A histidine on one of the helices of this target, an ATPase from Pseudomonadota, was a hub of the binding site. The starting design, a 90-residue minibinder, laid its first helix against that histidine and reached on toward a nonpolar patch near the beginning of the target's chain.

Target sequence: MTAQDPAPPPRRDRAIHELVHDPYRMRAKPSGPAACPSCGAVYEAGRWQWKKAAAPGAEDVTCPACLRIRDRVPAGEITLSGGFLKQHREDIEALVRHTEEAEKAEHPLNRIMDMEWRGGKLEITTTDIHVARRIGHALYAAYRGTLRYRQPAEDYHIRVTWDREA

Starting binder: QEEEDDEDRELTLEEQEEREKRHYRREEIEDALFGFVDDVENNPEENLHPTAEDYRELAEAFKRFVKNGKTAEEFREYLREFYEYLRRRQ

In silico complex, binder last:
Amino acid sequence: MTAQDPAPPPRRDRAIHELVHDPYRMRAKPSGPAACPSCGAVYEAGRWQWKKAAAPGAEDVTCPACLRIRDRVPAGEITLSGGFLKQHREDIEALVRHTEEAEKAEHPLNRIMDMEWRGGKLEITTTDIHVARRIGHALYAAYRGTLRYRQPAEDYHIRVTWDREA
Amino acid sequence: QEEEDDEDRELTLEEQEEREKRHYRREEIEDALFGFVDDVENNPEENLHPTAEDYRELAEAFKRFVKNGKTAEEFREYLREFYEYLRRRQ
């Protein structure tokens, strides 16, 4: 093994940190109680949650969702297309937003980052994989069409496409 | 290349709900693990200091519980036993 410049000693807890697939969850994992100054989510007992108040002594730590928003690094990318989309824009946008609100209420880190119409398609980015899957699922359940997922093994990322021509 | 790219196939509504439940179950176990680590490392009264081997054991237990479809509550029971082991080793 080749020697490198002096490096810090290996962390004792490396084995458990390597279990975390989402790098933003690992980077933003506090060592004690915390509250996100951007969105108000509270970290307690190993997870982010909606609570009225953080525990005494909580520090300000930006949560993984707000970090992804700041960095513009989505975990989910969703593309909606097809002629049906053009005819039902308001209903589809409402379904997408309703799905996000339901998911976010239970899971604070699952949010839409951006929703933009681009060349007759609707492009959506999300802070977590799960809300992207739920949006795709909701569209298929309501309207059918063709739903596809691609999830690379190396990244905490998902691409969702939904198309309905008529 | 059988069974490699199951996510490329069209999934039913029921299949997608089940996949999301499994993914959330893993995350609940992960949360329990890191909550346990917080309790152990940040408790000034107990002064428990897991070794690298202890963390490797916790990681292996995590993998077993996820693989076997265990719940976060079952994992918390395991963690309570691990906590007592750490205390007794002092």

Every structure and binding outcome here came from computation rather than experiment. Each candidate was made from the best design so far, the baseline, and compared with it.

## Candidate 1: Leu33

The first mutation was Leu33 to Lys, in the binder's first helix, where the leucine packed against the target's Ile16. In the prediction, it seemed to hurt binding badly, and the binder could not be placed with confidence. A charged side chain was probably a poor partner for the purely nonpolar isoleucine.

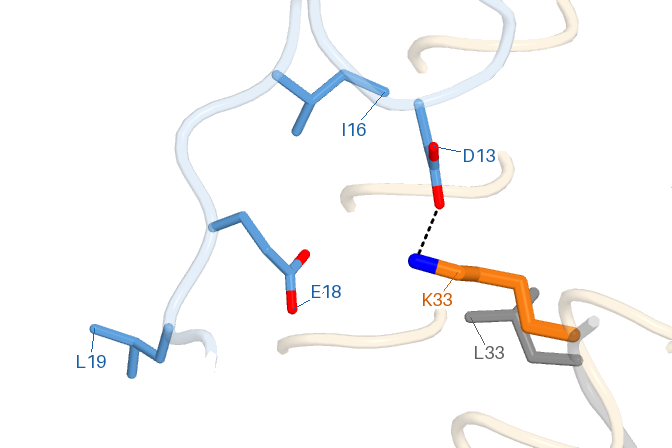
Leu33 to Lys, with the old side chain in gray, the new one in orange, and the target's Asp13, Ile16, Glu18 and Leu19 in blue. Each close-up shows one of several predicted models, with close polar atoms joined by dashes; only those that persist from model to model count as bonds in the text.

## Candidate 2: Glu20

Glu20 to Asn changed a first-helix residue that lay against the target's His130 and Arg133, hydrogen bonding to one and forming a salt bridge with the other. Predicted affinity was essentially unaltered, and the baseline stayed. Asparagine kept only the packing on Arg133. A new salt bridge from the binder's Glu10 to the target's Arg148 may have offset the losses.

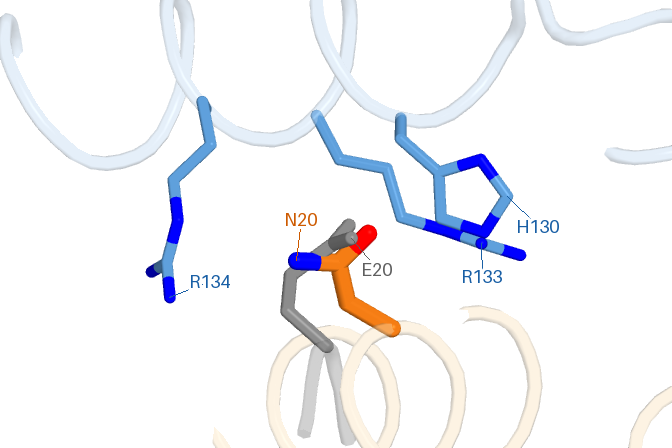
Glu20 to Asn beside the target's His130, Arg133 and Arg134.

## Candidate 3: Leu13 and Tyr55

This candidate paired Leu13 to Asn with Tyr55 to Trp. The first-helix leucine rested on the target's His137, and the second-helix tyrosine on its Arg12, Asp13 and Ile16. With both mutations, modelled binding worsened. No reliable pose emerged, so lost nonpolar packing and added bulk both remained possible causes.

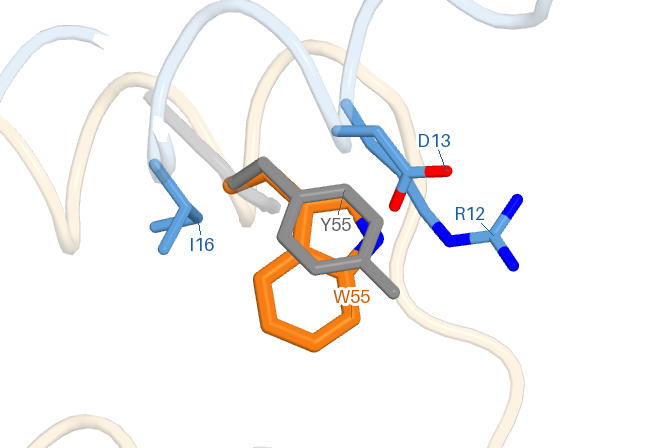
Tyr55 to Trp near the target's Arg12, Asp13 and Ile16.

## Candidate 4: Phe34

Phe34 to Tyr added a hydroxyl to a first-helix ring nestled among the target's Ile16, His17, Val20 and Lys29. Its predicted effect was to weaken binding. Tyrosine traded packing on His17 for a hydrogen bond to it, and the binder's Val37 lost touch with the target's Ile16. The site may have been too nonpolar to repay burying a hydroxyl.

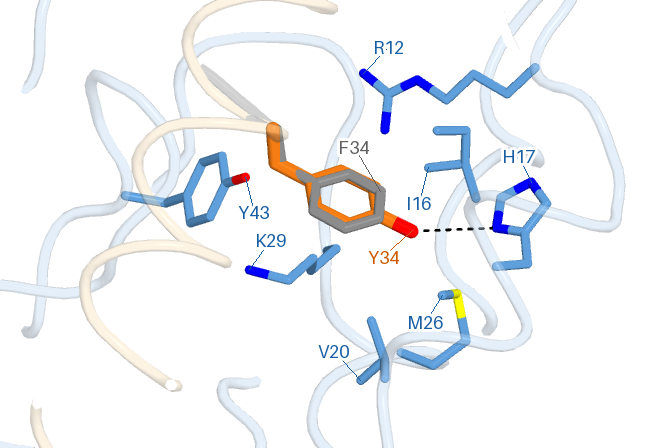
Phe34 to Tyr among the target's Ile16, His17, Val20 and Lys29.

## Candidate 5: Pro50

Pro50 to Lys altered a binder loop whose backbone hydrogen bonded to the target's Arg12. With this mutation, the binder's hold was expected to loosen. The hydrogen bond vanished and the lysine sat near the arginine, suggesting that repulsion outweighed a new salt bridge between that arginine and the binder's Glu41. Distant contacts with the target's His137 and Glu103 also disappeared.

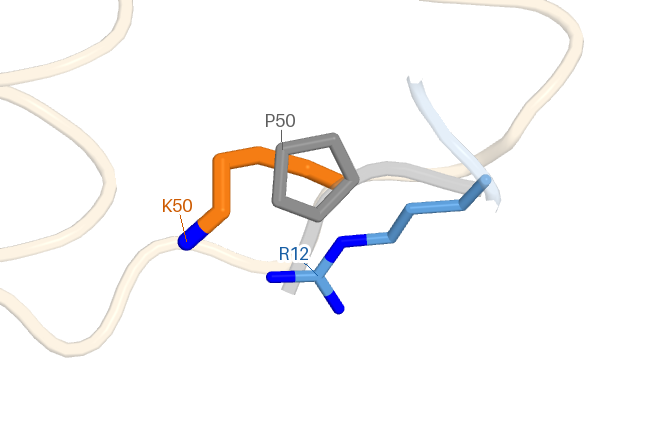
Pro50 to Lys next to the target's Arg12.

## Candidate 6: Ala52 and Tyr55

Ala52 to Trp and Tyr55 to Trp both fell in the second helix. The alanine only grazed the target's Arg12, while the tyrosine covered Arg12, Asp13 and Ile16. The computed verdict was unfavorable. Trp52 reached the target's Pro10, and Trp55 hydrogen bonded to the Arg12 backbone but left Asp13. The binder's Glu20 and Glu27 lost contacts with the target's His130, so the added bulk may have shifted the whole binder.

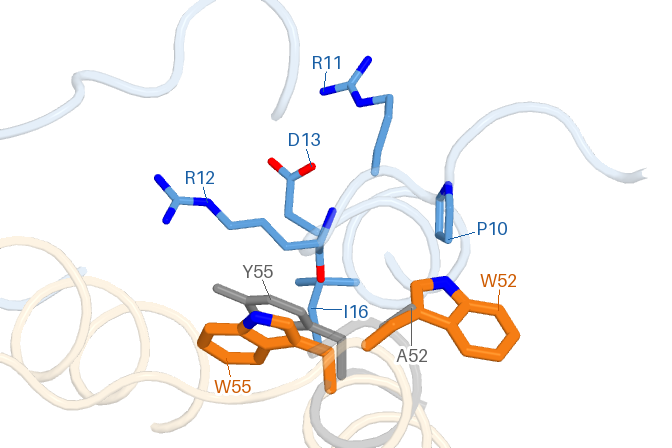
Ala52 to Trp and Tyr55 to Trp along the target's Pro10, Arg12, Asp13 and Ile16.

## Candidate 7: Glu17 and Phe34

Glu17 to Val came with Phe34 to His. The first-helix glutamate packed on and hydrogen bonded to the target's His137, and the phenylalanine touched its Ile16, His17, Val20 and Lys29. Together, the mutations seemed to hurt predicted binding. Valine kept the packing without the hydrogen bond, while the new histidine touched only Lys29. Lost nonpolar contact was a plausible cause, though the two effects could not be separated.

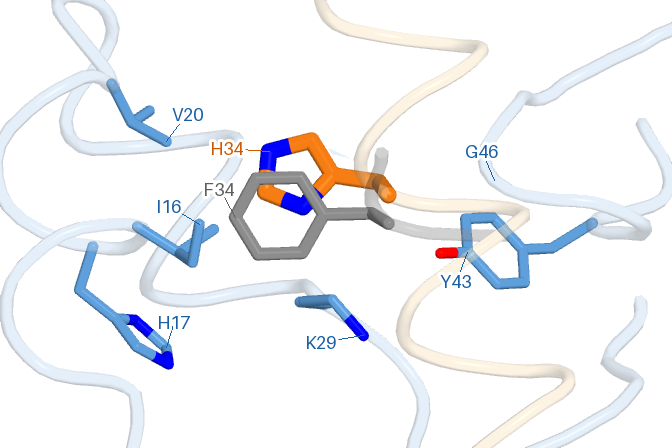
Phe34 to His with the target's Ile16, His17, Val20 and Lys29.

## Candidate 8: Glu17

Glu17 to Gln removed the charge from the side chain bonded to the target's His137. Computed affinity was about the same, and the mutation was not kept. Glutamine preserved both the hydrogen bond and the packing, suggesting that the charge was dispensable.

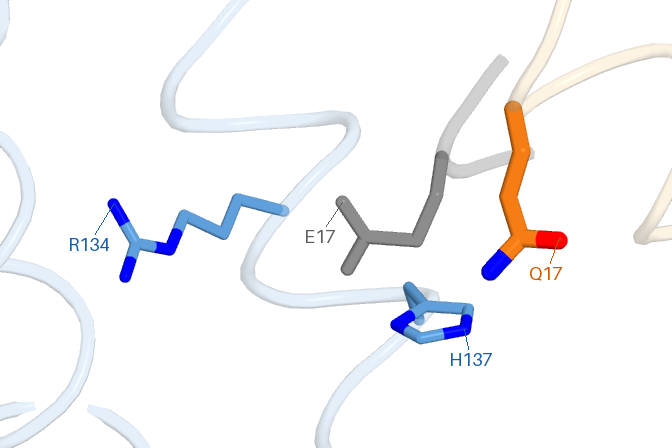
Glu17 to Gln beside the target's Arg134 and His137.

## Candidate 9: Phe34

Phe34 to Glu put an acid where the ring had met the target's Ile16, His17, Val20 and Lys29. Predicted binding worsened sharply, and the model found no trustworthy pose. Even with a lysine nearby, burying a carboxylate against isoleucine and valine was probably too costly.

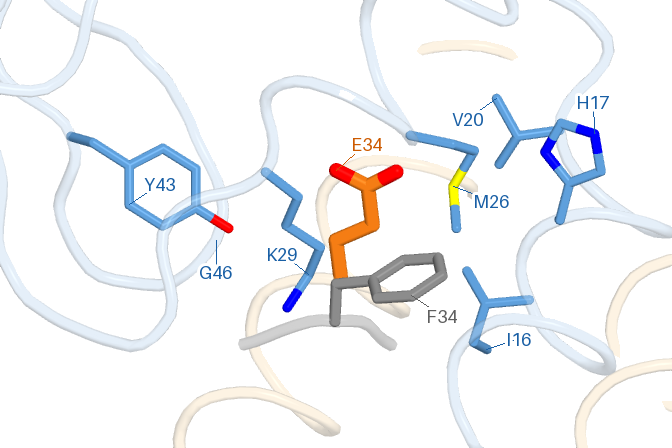
Phe34 to Glu facing the target's Ile16, His17, Val20 and Lys29.

## Candidate 10: Glu30

Glu30 to Asp shortened a first-helix side chain that packed on the target's Val20. That was predicted to weaken binding greatly, leaving the binder's placement uncertain. Glutamate had probably been using its carbon stem against the valine. Aspartate offers less of that surface, holds its charge closer in, and is less comfortable in a helix.

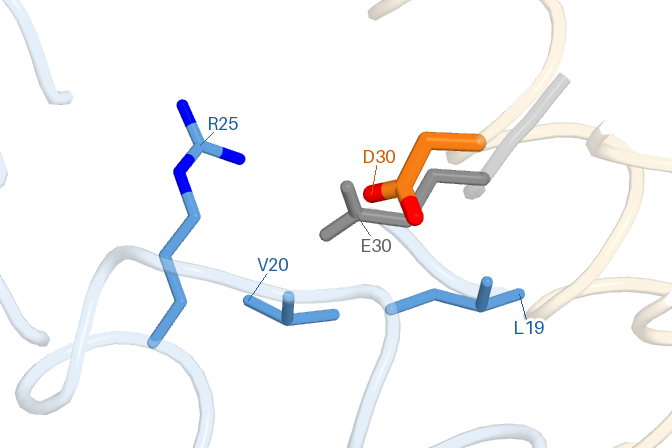
Glu30 to Asp near the target's Leu19, Val20 and Arg25.

## Candidate 11: Ala59

Ala59 to Glu enlarged a second-helix residue tucked against the target's Ala15 and Leu19. With glutamate present, the modelled hold loosened. The new side chain still touched Leu19 but lost Ala15, suggesting that this snug, nonpolar spot had little tolerance for extra size or charge. The starting design remained the baseline.

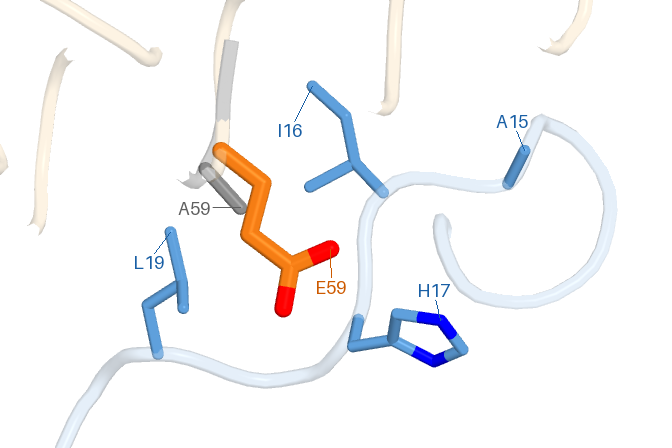
Ala59 to Glu against the target's Ala15 and Leu19.

## Candidate 12: Tyr24

Tyr24 to Arg replaced a first-helix residue that hydrogen bonded to the target's Glu103 and Asn110 and packed on its His107 and His130. The predicted verdict was favorable, and this became the baseline. Arginine formed a salt bridge with Glu103, hydrogen bonded to His107 and still lay on His130. That charge pairing probably helped, despite the target's nearby Arg134.

Elsewhere, the binder's Leu13 and Glu17 left the target's His137. The binder's Glu10 paired with the target's Arg148, and its Leu11 made a backbone hydrogen bond with the target's Tyr149.

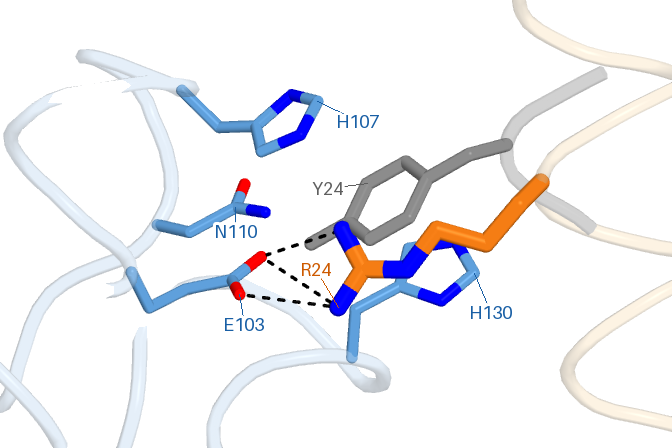
Tyr24 to Arg among the target's Glu103, His107, Asn110 and His130.

## Candidate 13: Leu13 and Gln16

Leu13 to Ile and Gln16 to Met came together early in the first helix. In the new baseline, the leucine touched the target's Tyr140, while the glutamine hydrogen bonded to its Arg133 and packed on Tyr149. The pair seemed to help modelled binding, and both were carried forward. Isoleucine kept Tyr140 and added the target's Leu147. Methionine gave up the hydrogen bond but packed on the target's Arg133, Tyr149 and Ile158. Broader nonpolar contact was the likely reason, though neither mutation could be credited alone.

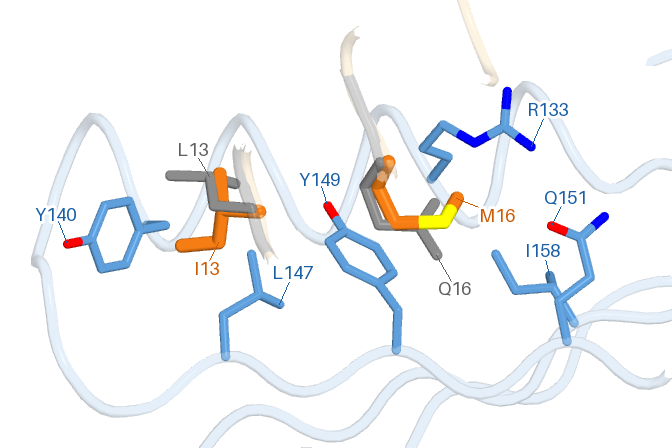
Leu13 to Ile and Gln16 to Met against the target's Arg133, Tyr140, Leu147, Tyr149 and Ile158.

## Candidate 14: Glu7 and Gly35

Glu7 to Asn, in the binder's opening loop, was combined with Gly35 to Asn in the first helix. The glutamate just brushed the target's Pro152, and the glycine its Ala45 and Gly46. Predicted affinity was severely compromised. Asn7 remained peripheral, Asn35 pressed on Ala45, and the binder's Asp31 lost its packing on the target's Arg47. Crowding at position 35 was possible, but the contacts did not explain so large a drop.

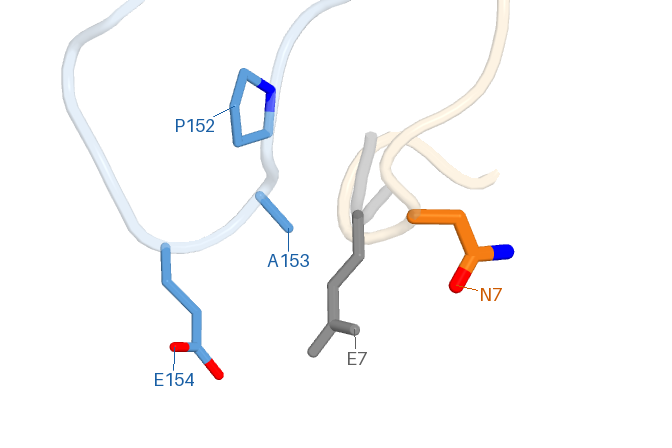
Glu7 to Asn near the target's Pro152, Ala153 and Glu154.

## Candidate 15: Phe34

Phe34 to Ile swapped the ring touching the target's Ile16, His17, Val20 and Lys29 for a branched hydrocarbon. Computed binding held roughly steady, so phenylalanine stayed. Isoleucine packed on the target's Arg25, Lys29 and Gly46 instead. Alongside the tyrosine, histidine and glutamate results, this suggested that nonpolar character mattered more here than an aromatic ring.

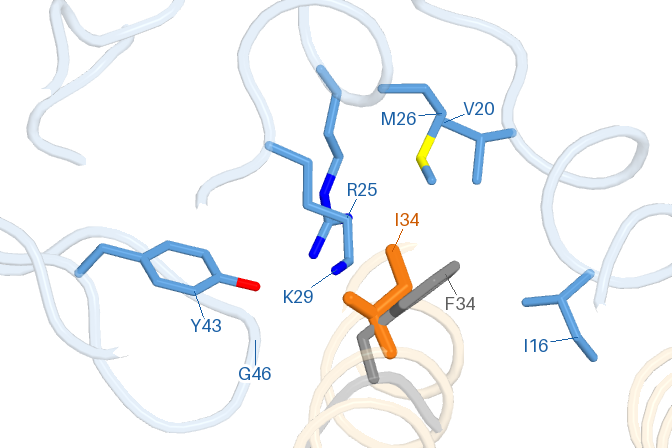
Phe34 to Ile with the target's Ile16, Val20, Arg25, Lys29 and Gly46.

## Candidate 16: Glu30

Glu30 to Leu removed the charge from the side chain resting on the target's Val20. It was predicted to strengthen binding and became the baseline. Leucine covered both Val20 and the target's Leu19, and the binder's Asp38 gained a hydrogen bond to the target's Tyr43. As with aspartate, the result suggested that nonpolar surface was what counted here.

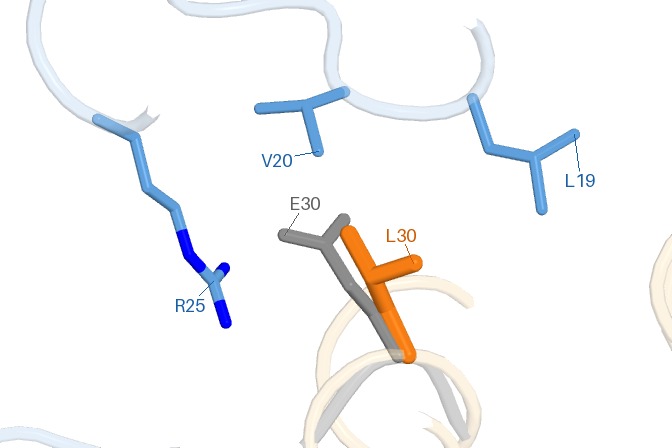
Glu30 to Leu beside the target's Leu19, Val20 and Arg25.

## The final design and what the target wanted

The best design combined Tyr24 to Arg, Leu13 to Ile, Gln16 to Met and Glu30 to Leu. Its interface was modelled with confidence, and its predicted binding was far better than at the start.

Final binder: QEEEDDEDRELTIEEMEEREKRHRRREEILDALFGFVDDVENNPEENLHPTAEDYRELAEAFKRFVKNGKTAEEFREYLREFYEYLRRRQ

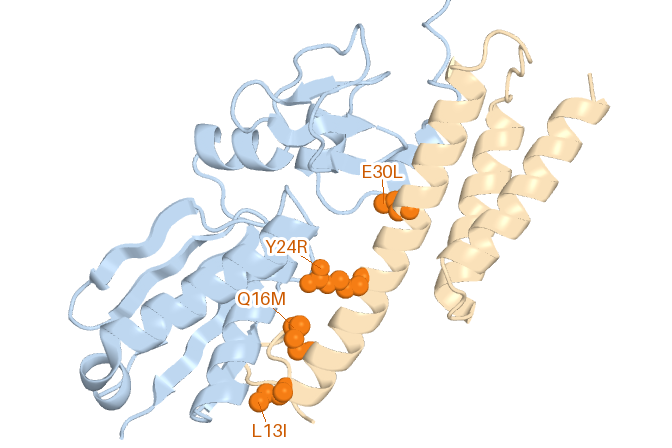
The whole final complex, with the target in pale blue, the binder in pale orange and the changed side chains as orange spheres.

The predictions favored nonpolar side chains on two patches. The binder's Leu30, Leu33, Phe34 and small Ala59 covered the target's Ala15, Ile16, Leu19 and Val20, with isoleucine tolerated at position 34. The binder's Ile13 and Met16, favored as a pair, covered the target's Tyr140, Leu147, Tyr149 and Ile158.

Around the target's His130, the predictions favored arginine at binder position 24, paired with the target's Glu103. The binder's Glu20 and Glu27 also hydrogen bonded to that histidine, though the charge at position 20 appeared dispensable.

They disfavored charge at binder positions 33, 34 and 59, a hydroxyl at 34, aspartate at 30, and lysine at 50 beside the target's Arg12. Tryptophan at 55 and asparagine at 7, 13 or 35 also deserved caution, although each was tested only alongside another mutation.